The target was an OB-fold nucleic acid binding domain-containing protein from Enterobacteriaceae: RYEDRTQLYKIGDLLPAIYATVEGEVLNCNISFGGRRMMTCQISDGTGILTMRFFNFNAAMKNSLATGRRVTAYGEIKRGNHGAEIIH

The starting design was a 76-residue minibinder: MSPIEMLKELIRQYKNGEVSKSEGRKRLLEIFELAFPGEEQLINAMREGVEKAKSFSKKRVIDFFEDVLDHIKENQ

Computed backbone of the complex, before any changes:
Amino acid sequence: RYEDRTQLYKIGDLLPAIYATVEGEVLNCNISFGGRRMMTCQISDGTGILTMRFFNFNAAMKNSLATGRRVTAYGEIKRGNHGAEIIH
Amino acid sequence: MSPIEMLKELIRQYKNGEVSKSEGRKRLLEIFELAFPGEEQLINAMREGVEKAKSFSKKRVIDFFEDVLDHIKENQ
Repeated sequence: RYEDRTQLYKIGDLLPAIYATVEGEVLNCNISFGGRRMMTCQISDGTGILTMRFFNFNAAMKNSLATGRRVTAYGEIKRGNHGAEIIH
Repeated sequence: MSPIEMLKELIRQYKNGEVSKSEGRKRLLEIFELAFPGEEQLINAMREGVEKAKSFSKKRVIDFFEDVLDHIKENQ
């Protein structure tokens, strides 16, 4: 099995069940309550939108995902309600 | 009294039947606003969570309150 964590994928090329590194700009990052709290962050590289979901997070992590920040993310790609996602 | 101490006391009172679900939800939101003053997006997210809790069982309300307590501990 080939794993190259330095290979950058376009978000629009992502397929479920692969591990990918992507880079994009944070569009939004929101926290929800009323059940298990969750932080949901959307990023884009202009070819698509990737959703990142976090169940364990803190203020520093949220601050690092402020709107407009460029971020790099690595993980297993899953199909979520709003397209490709990584669950952390 | 800190928001953490206030919420711990609220949880104790709710478990013991000293506070109704409606009053508990109101108190939770008030405590959260004290913990994160001026954070309107976060406070609105909590308001939505409090509305969902209207339909929760007693056990699920306790779990929700505990989850909020963890949030305050991790983000102050």

The site comprised a target strand, Cys29 to Ser32, the following loop with Phe33, Gly34 and Arg37, and a neighbouring patch of Phe57, Asn58, Ala59 and Lys62. At the outset, the binder gathered Phe32, Leu42, Ala45, Met46, Phe64 and His71 around target Phe33. All structures and outcomes here were computed, not measured. Each variant was built on the best design so far, the parent.

With Q41L/D67W in place, the binder was predicted to bind far worse than its parent. Binder Gln41, on helix 3, had only grazed target Asn30, while Asp67, on helix 4, had hydrogen-bonded to the backbone of target Arg37. No reliable binding arrangement emerged. Tryptophan may have been too bulky beside that loop, but the edits were not separated.

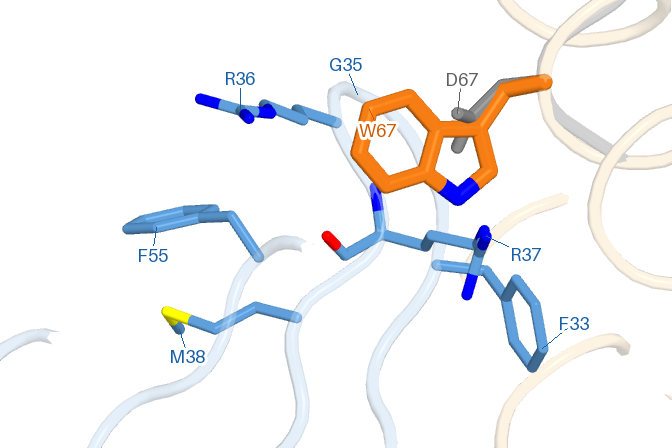
D67W laid onto the parent's pose, with the old side chain gray, the new one orange, and target residues including Phe33, Arg36 and Arg37 blue. In every panel, a dashed line is a polar contact in that particular model; a bond that most other predictions lack is treated as absent in the text.

The E33K/M46I/K73I variant was modelled as binding much more weakly than the parent, and its placement was uncertain. Of the three binder residues, only Met46 on helix 3 had made steady contact, against target Phe33. Branched isoleucine perhaps fitted that ring less well than flexible methionine, though the charge changes could also have mattered.

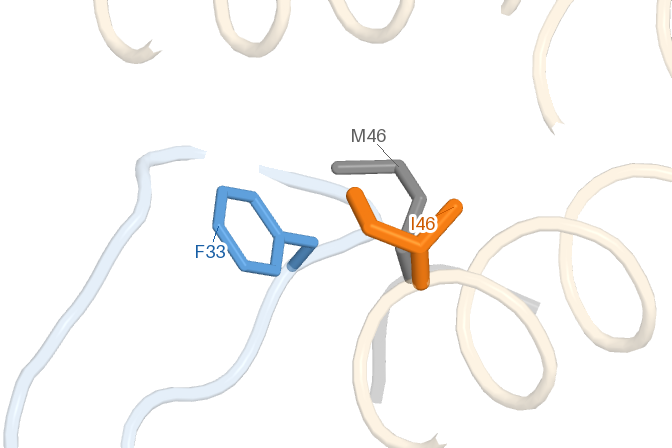
M46I beside target Phe33.

Between E74T and the parent, the predicted advantage went to the variant. Binder Glu74, in the loop after helix 4, gave up a salt bridge to target Arg37, and threonine merely brushed target Arg37, Phe57, Asn58 and Ala59. However, the backbone of binder Asp67 gained a hydrogen bond to that arginine, so the shorter side chain may have let this region settle. E74T was carried forward.

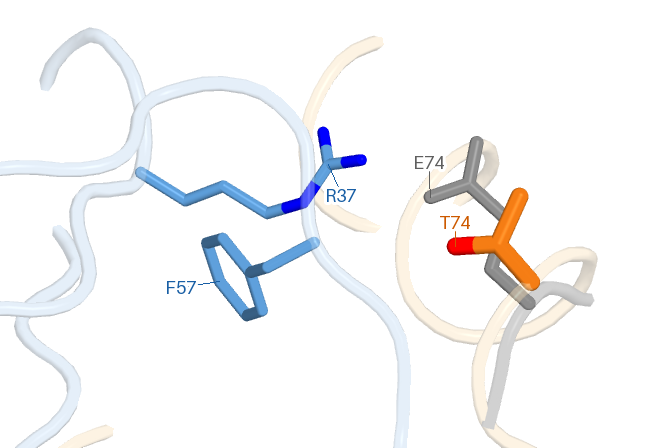
E74T with target Arg37 and Phe57.

F56T/H71L/T74N pushed predicted binding sharply downward, leaving no dependable pose. In the parent, the binder's loop residue Phe56 had covered target Gly34, and His71 on helix 4 had rested against target Ile31, Phe33, Arg37 and Phe57. Removing two flat rings plausibly cost much of that packing, although no single edit could be blamed.

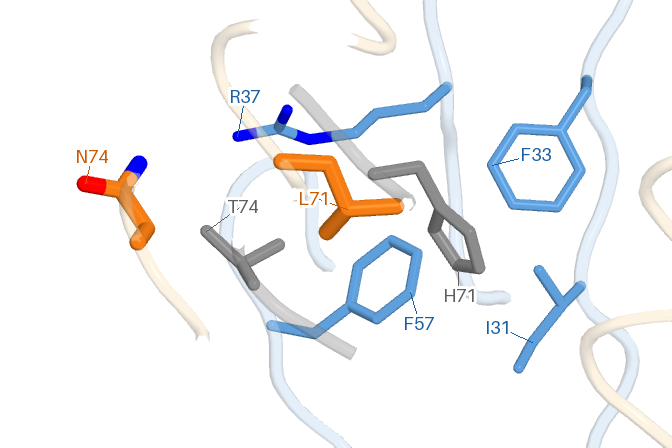
H71L and T74N with target Ile31, Phe33, Arg37 and Phe57.

After F32W/A45M, the binder was expected to hold the target far more loosely than the parent did. Binder Phe32 on helix 2 and Ala45 on helix 3 had both lined the pocket for target Phe33. Enlarging both may have filled the space that ring needed, but the modelled complex was too uncertain to show it.

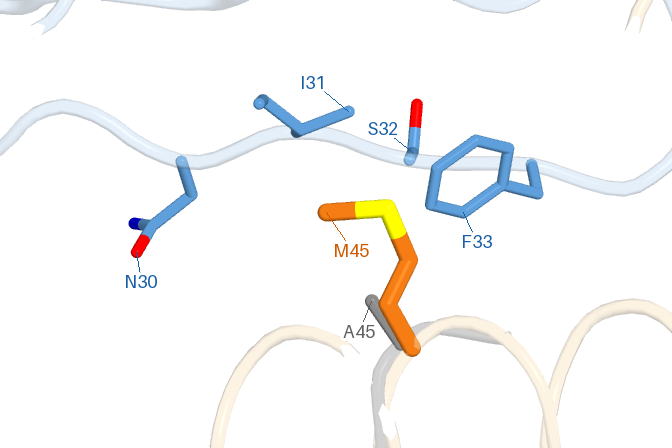
A45M laid onto the parent's pose, with target Asn30, Ile31, Ser32 and Phe33.

For A45S/H71F/N75D, predicted affinity improved. Binder Ser45 stayed against target Phe33 and added a hydrogen bond to the backbone of target Ile31, something alanine's methyl group could not offer. Binder Phe71 kept histidine's partners and reached target Asn58 and Ala59, making a backbone-to-backbone hydrogen bond with the latter. Binder Asp75 lost asparagine's contacts with those same residues.

Elsewhere, binder Phe36 met target Ala59, binder Glu39 formed a salt bridge with target Lys62, and binder Gln41 bonded to the backbone of target Cys29, while some other packing lapsed. The broader footprint probably helped, though the credit belonged to the edits jointly. This became the parent.

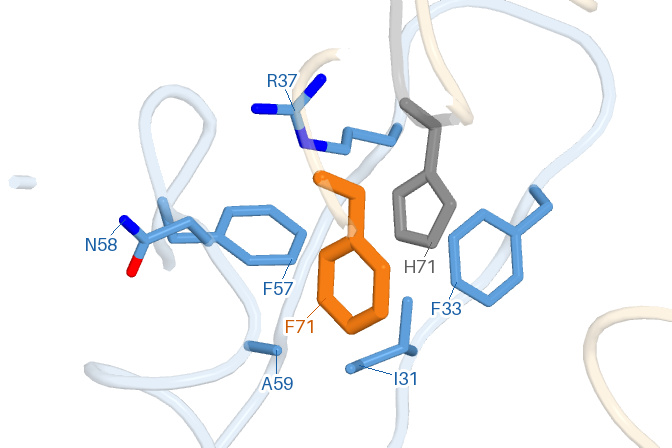
H71F among target Ile31, Phe33, Arg37, Phe57, Asn58 and Ala59.

With L42M/K52E/F71M in place, computed binding was far worse. Binder Met42 moved from target Phe33 to Ile31 and Ala59, and binder Met71 lost target Ile31, Asn58 and Ala59. On helix 3, binder Glu52 lost lysine's hydrogen bond to the backbone of target Phe33, as one would expect when an acceptor replaces a donor. Any of these could have contributed.

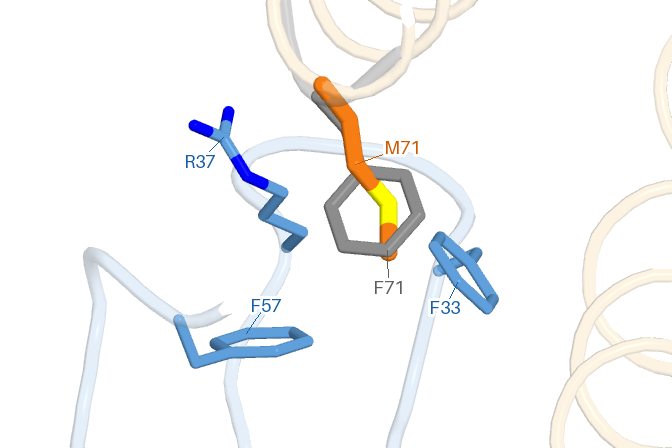
F71M with target Phe33, Arg37 and Phe57, the parent laid onto the new pose.

Set against the parent, F32L/F64M was a much weaker binder in the prediction. Binder Leu32 no longer reached target Phe33, while Met64, on binder helix 4, kept that contact but lost target Gly34. The pose shifted, and binder Glu39 and Gln41 changed partners. The two aromatic rings may have held the target loop in register.

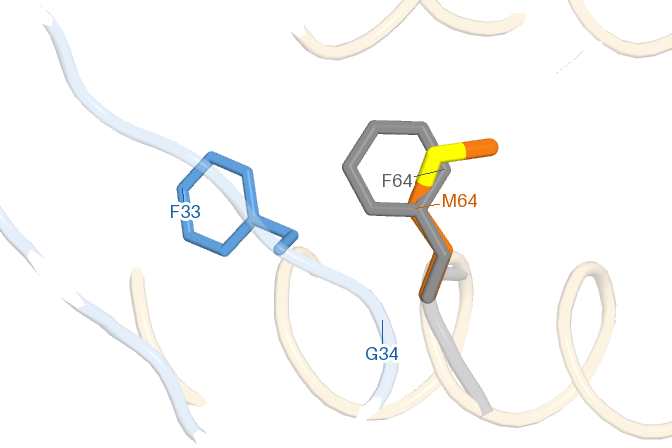
F64M with target Phe33 and Gly34, the parent laid onto the new pose.

F56R against the parent came out as roughly a tie in predicted binding. Binder Phe56 had lain against target Gly34, and arginine hydrogen-bonded to that glycine's backbone instead. Having no side chain, glycine leaves its backbone accessible, and either approach apparently served. The parent was retained.

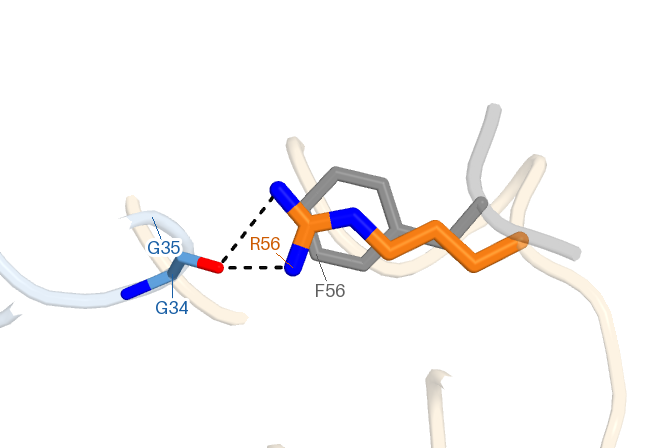
F56R beside target Gly34 and Gly35.

S22A/T74P moved predicted binding upward. The contacts did not explain why: binder position 22, on helix 2, had no steady partner before or after, and binder position 74 still only skimmed target Asn58. Alanine favors helices and proline restricts a loop, so a steadier binder was one possibility. Both edits joined the parent.

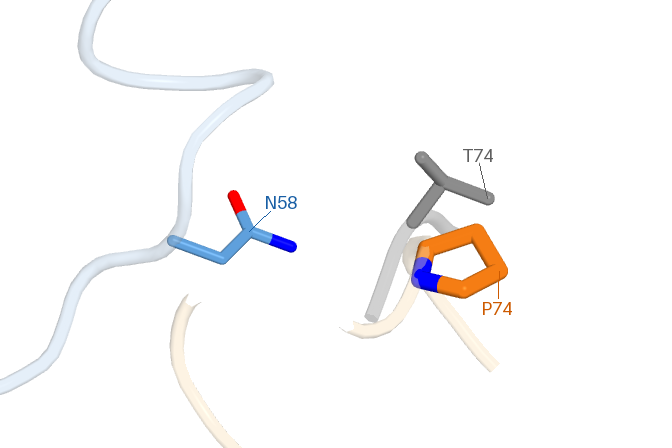
T74P near target Asn58.

After F64W/D67E/P74G, the modelled grip was far looser than the parent's. Binder Trp64 made only glancing contact with target Phe33 and Gly34. Binder Glu67 still lay against target Arg37 but lost the salt bridge and backbone hydrogen bond, suggesting that charge needed suitable geometry too. Glycine may also have loosened the binder's terminal loop.

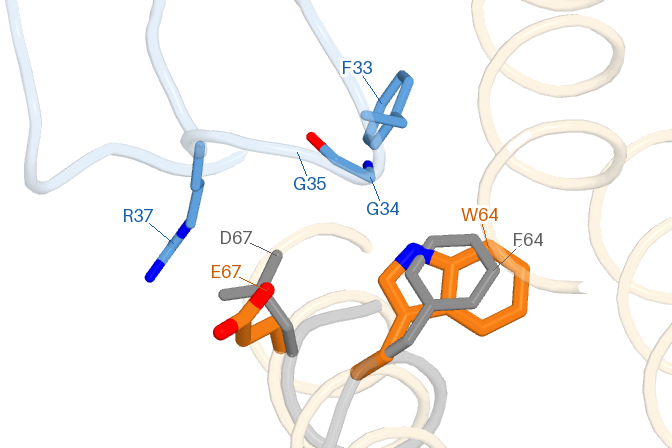
F64W and D67E with target Phe33, Gly34, Gly35 and Arg37.

For K52W/F64Y, predicted affinity was severely compromised. Binder Trp52 made no steady contact, giving up lysine's bond to the backbone of target Phe33. Binder Tyr64 bonded to that backbone through its hydroxyl but lost target Gly34. The new bond apparently could not make up for those losses.

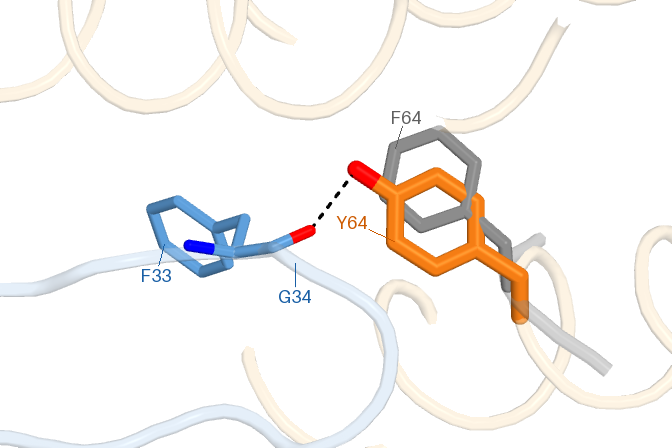
F64Y beside target Phe33 and Gly34.

Carrying D70Y, the binder was predicted to bind worse. On binder helix 4, Asp70 had formed a salt bridge with target Arg37, whereas tyrosine simply leaned on target Arg37 and Phe57. Binder Asp67 also lost its backbone bond to the arginine. This single edit suggested that negative charge was worth more here than added aromatic surface.

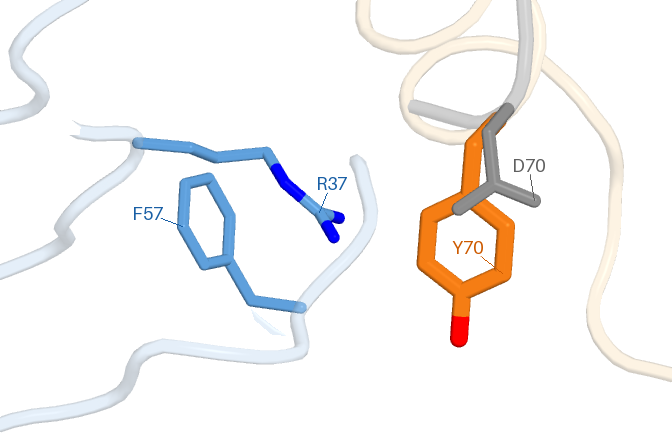
D70Y with target Arg37 and Phe57.

The F32A/D70F variant bound more weakly than the parent, by prediction. Binder Ala32 fell short of target Phe33. Binder Phe70 spread across target Arg37, Asn56 and Phe57 but could not form the salt bridge. That fitted a preference for an acid at position 70, though the trimmed pocket may have shared responsibility.

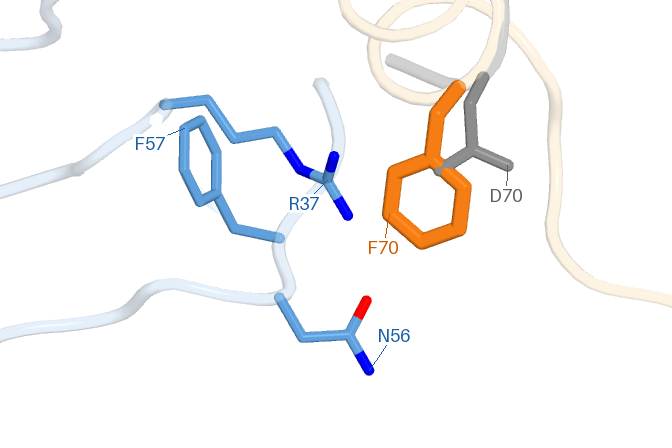
D70F with target Arg37, Asn56 and Phe57.

Between Q41H/S45W/F71Y and the parent, the predicted advantage lay heavily with the parent. The variant could not be placed reliably. Binder Gln41 and Ser45 had hydrogen-bonded along the target strand at Cys29, Asn30 and Ile31. Tryptophan may have crowded that seam, though the histidine or the added hydroxyl at binder position 71 could also have interfered.

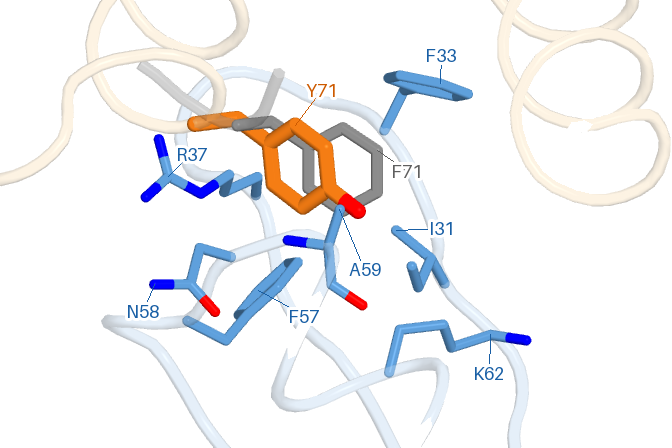
F71Y among target Ile31, Phe33, Arg37, Phe57 and Lys62.

F71Q drove expected binding steeply downward, and no convincing complex emerged. Binder Phe71 had spanned the site, from target Ile31 and Phe33 through Arg37 to Phe57, Asn58 and Ala59. Here the edit stood alone, and polar, flexible glutamine presumably could not replace that broad hydrophobic face.

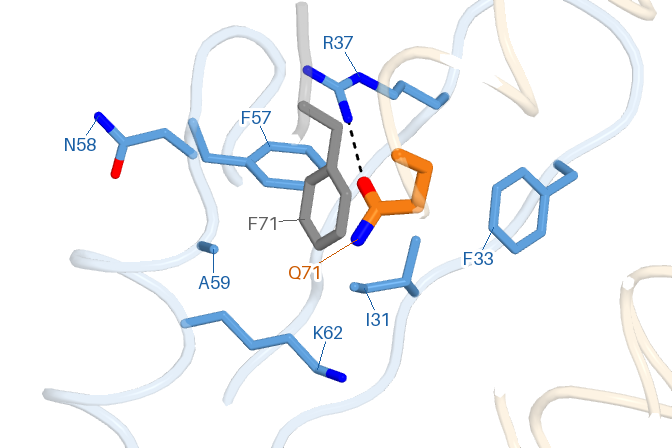
F71Q among target Ile31, Phe33, Arg37, Phe57 and Ala59.

After M46Y/D67Y, the binder was predicted to hold on far more loosely than the parent. Both tyrosines reached target Phe33, but binder Phe32 lost its contact with that ring. Binder Tyr67 also gave up aspartate's salt bridge and backbone bond to target Arg37. The added bulk seemed to displace more useful interactions.

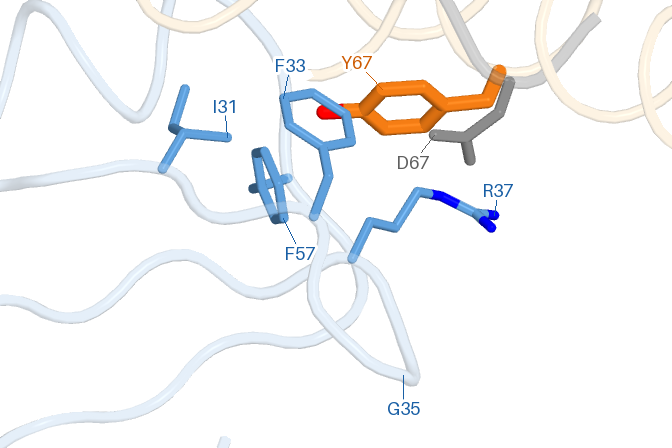
D67Y with target Ile31, Phe33, Gly35, Arg37 and Phe57.

For F32M/S45Q/D75M, computed affinity was greatly reduced. Binder Gln45 kept serine's contacts and added a hydrogen bond to target Asn30. But binder Met32 lost target Phe33, binder Met75 traded its hydrogen bond to target Asn58 for packing, and binder Asp67 lost its polar links to target Arg37. Those losses probably outweighed the gain.

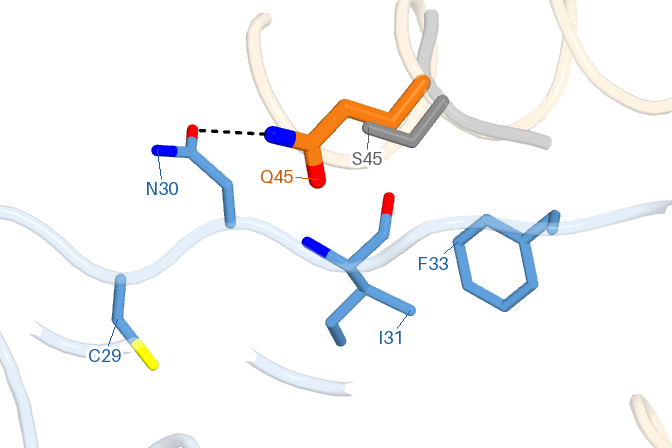
S45Q with target Cys29, Asn30, Ile31 and Phe33.

The best design overall carried S22A/A45S/H71F/E74P/N75D, had a confidently modelled interface, and was predicted to bind far better than the start: MSPIEMLKELIRQYKNGEVSKAEGRKRLLEIFELAFPGEEQLINSMREGVEKAKSFSKKRVIDFFEDVLDFIKPDQ

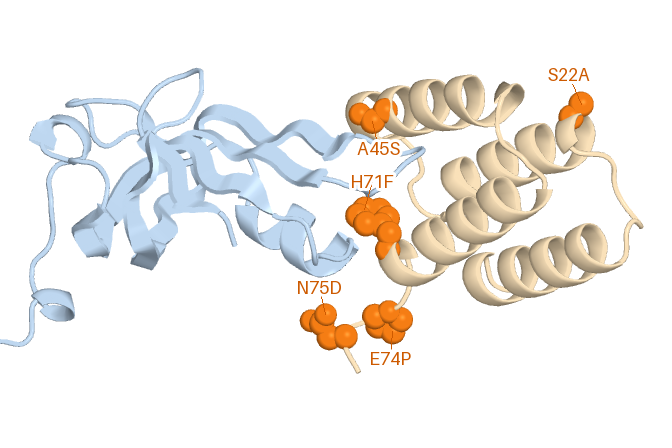
The final complex, with the target pale blue, the binder pale orange, and side chains differing from the start as orange spheres.

So what did this target want? The predictions favored a fitted hydrophobic pocket around target Phe33, built from binder Phe32, Leu42, Met46, Phe64 and Phe71, the last also reaching target Phe57 to Ala59. They favored the short acids Asp67 and Asp70 on the binder facing target Arg37, and binder Glu39 facing target Lys62. Along the target's exposed backbone, they favored hydrogen-bond donors on the binder: Gln41, a small Ser45 and Lys52.

Binder position 56 accepted phenylalanine or arginine, and position 74 needed no salt bridge. The predictions disfavored replacing the binder's Phe71 with glutamine or its Asp70 with an aromatic residue. They also disfavored shrinking the pocket's phenylalanines or crowding it with larger side chains, although that evidence came from combined edits.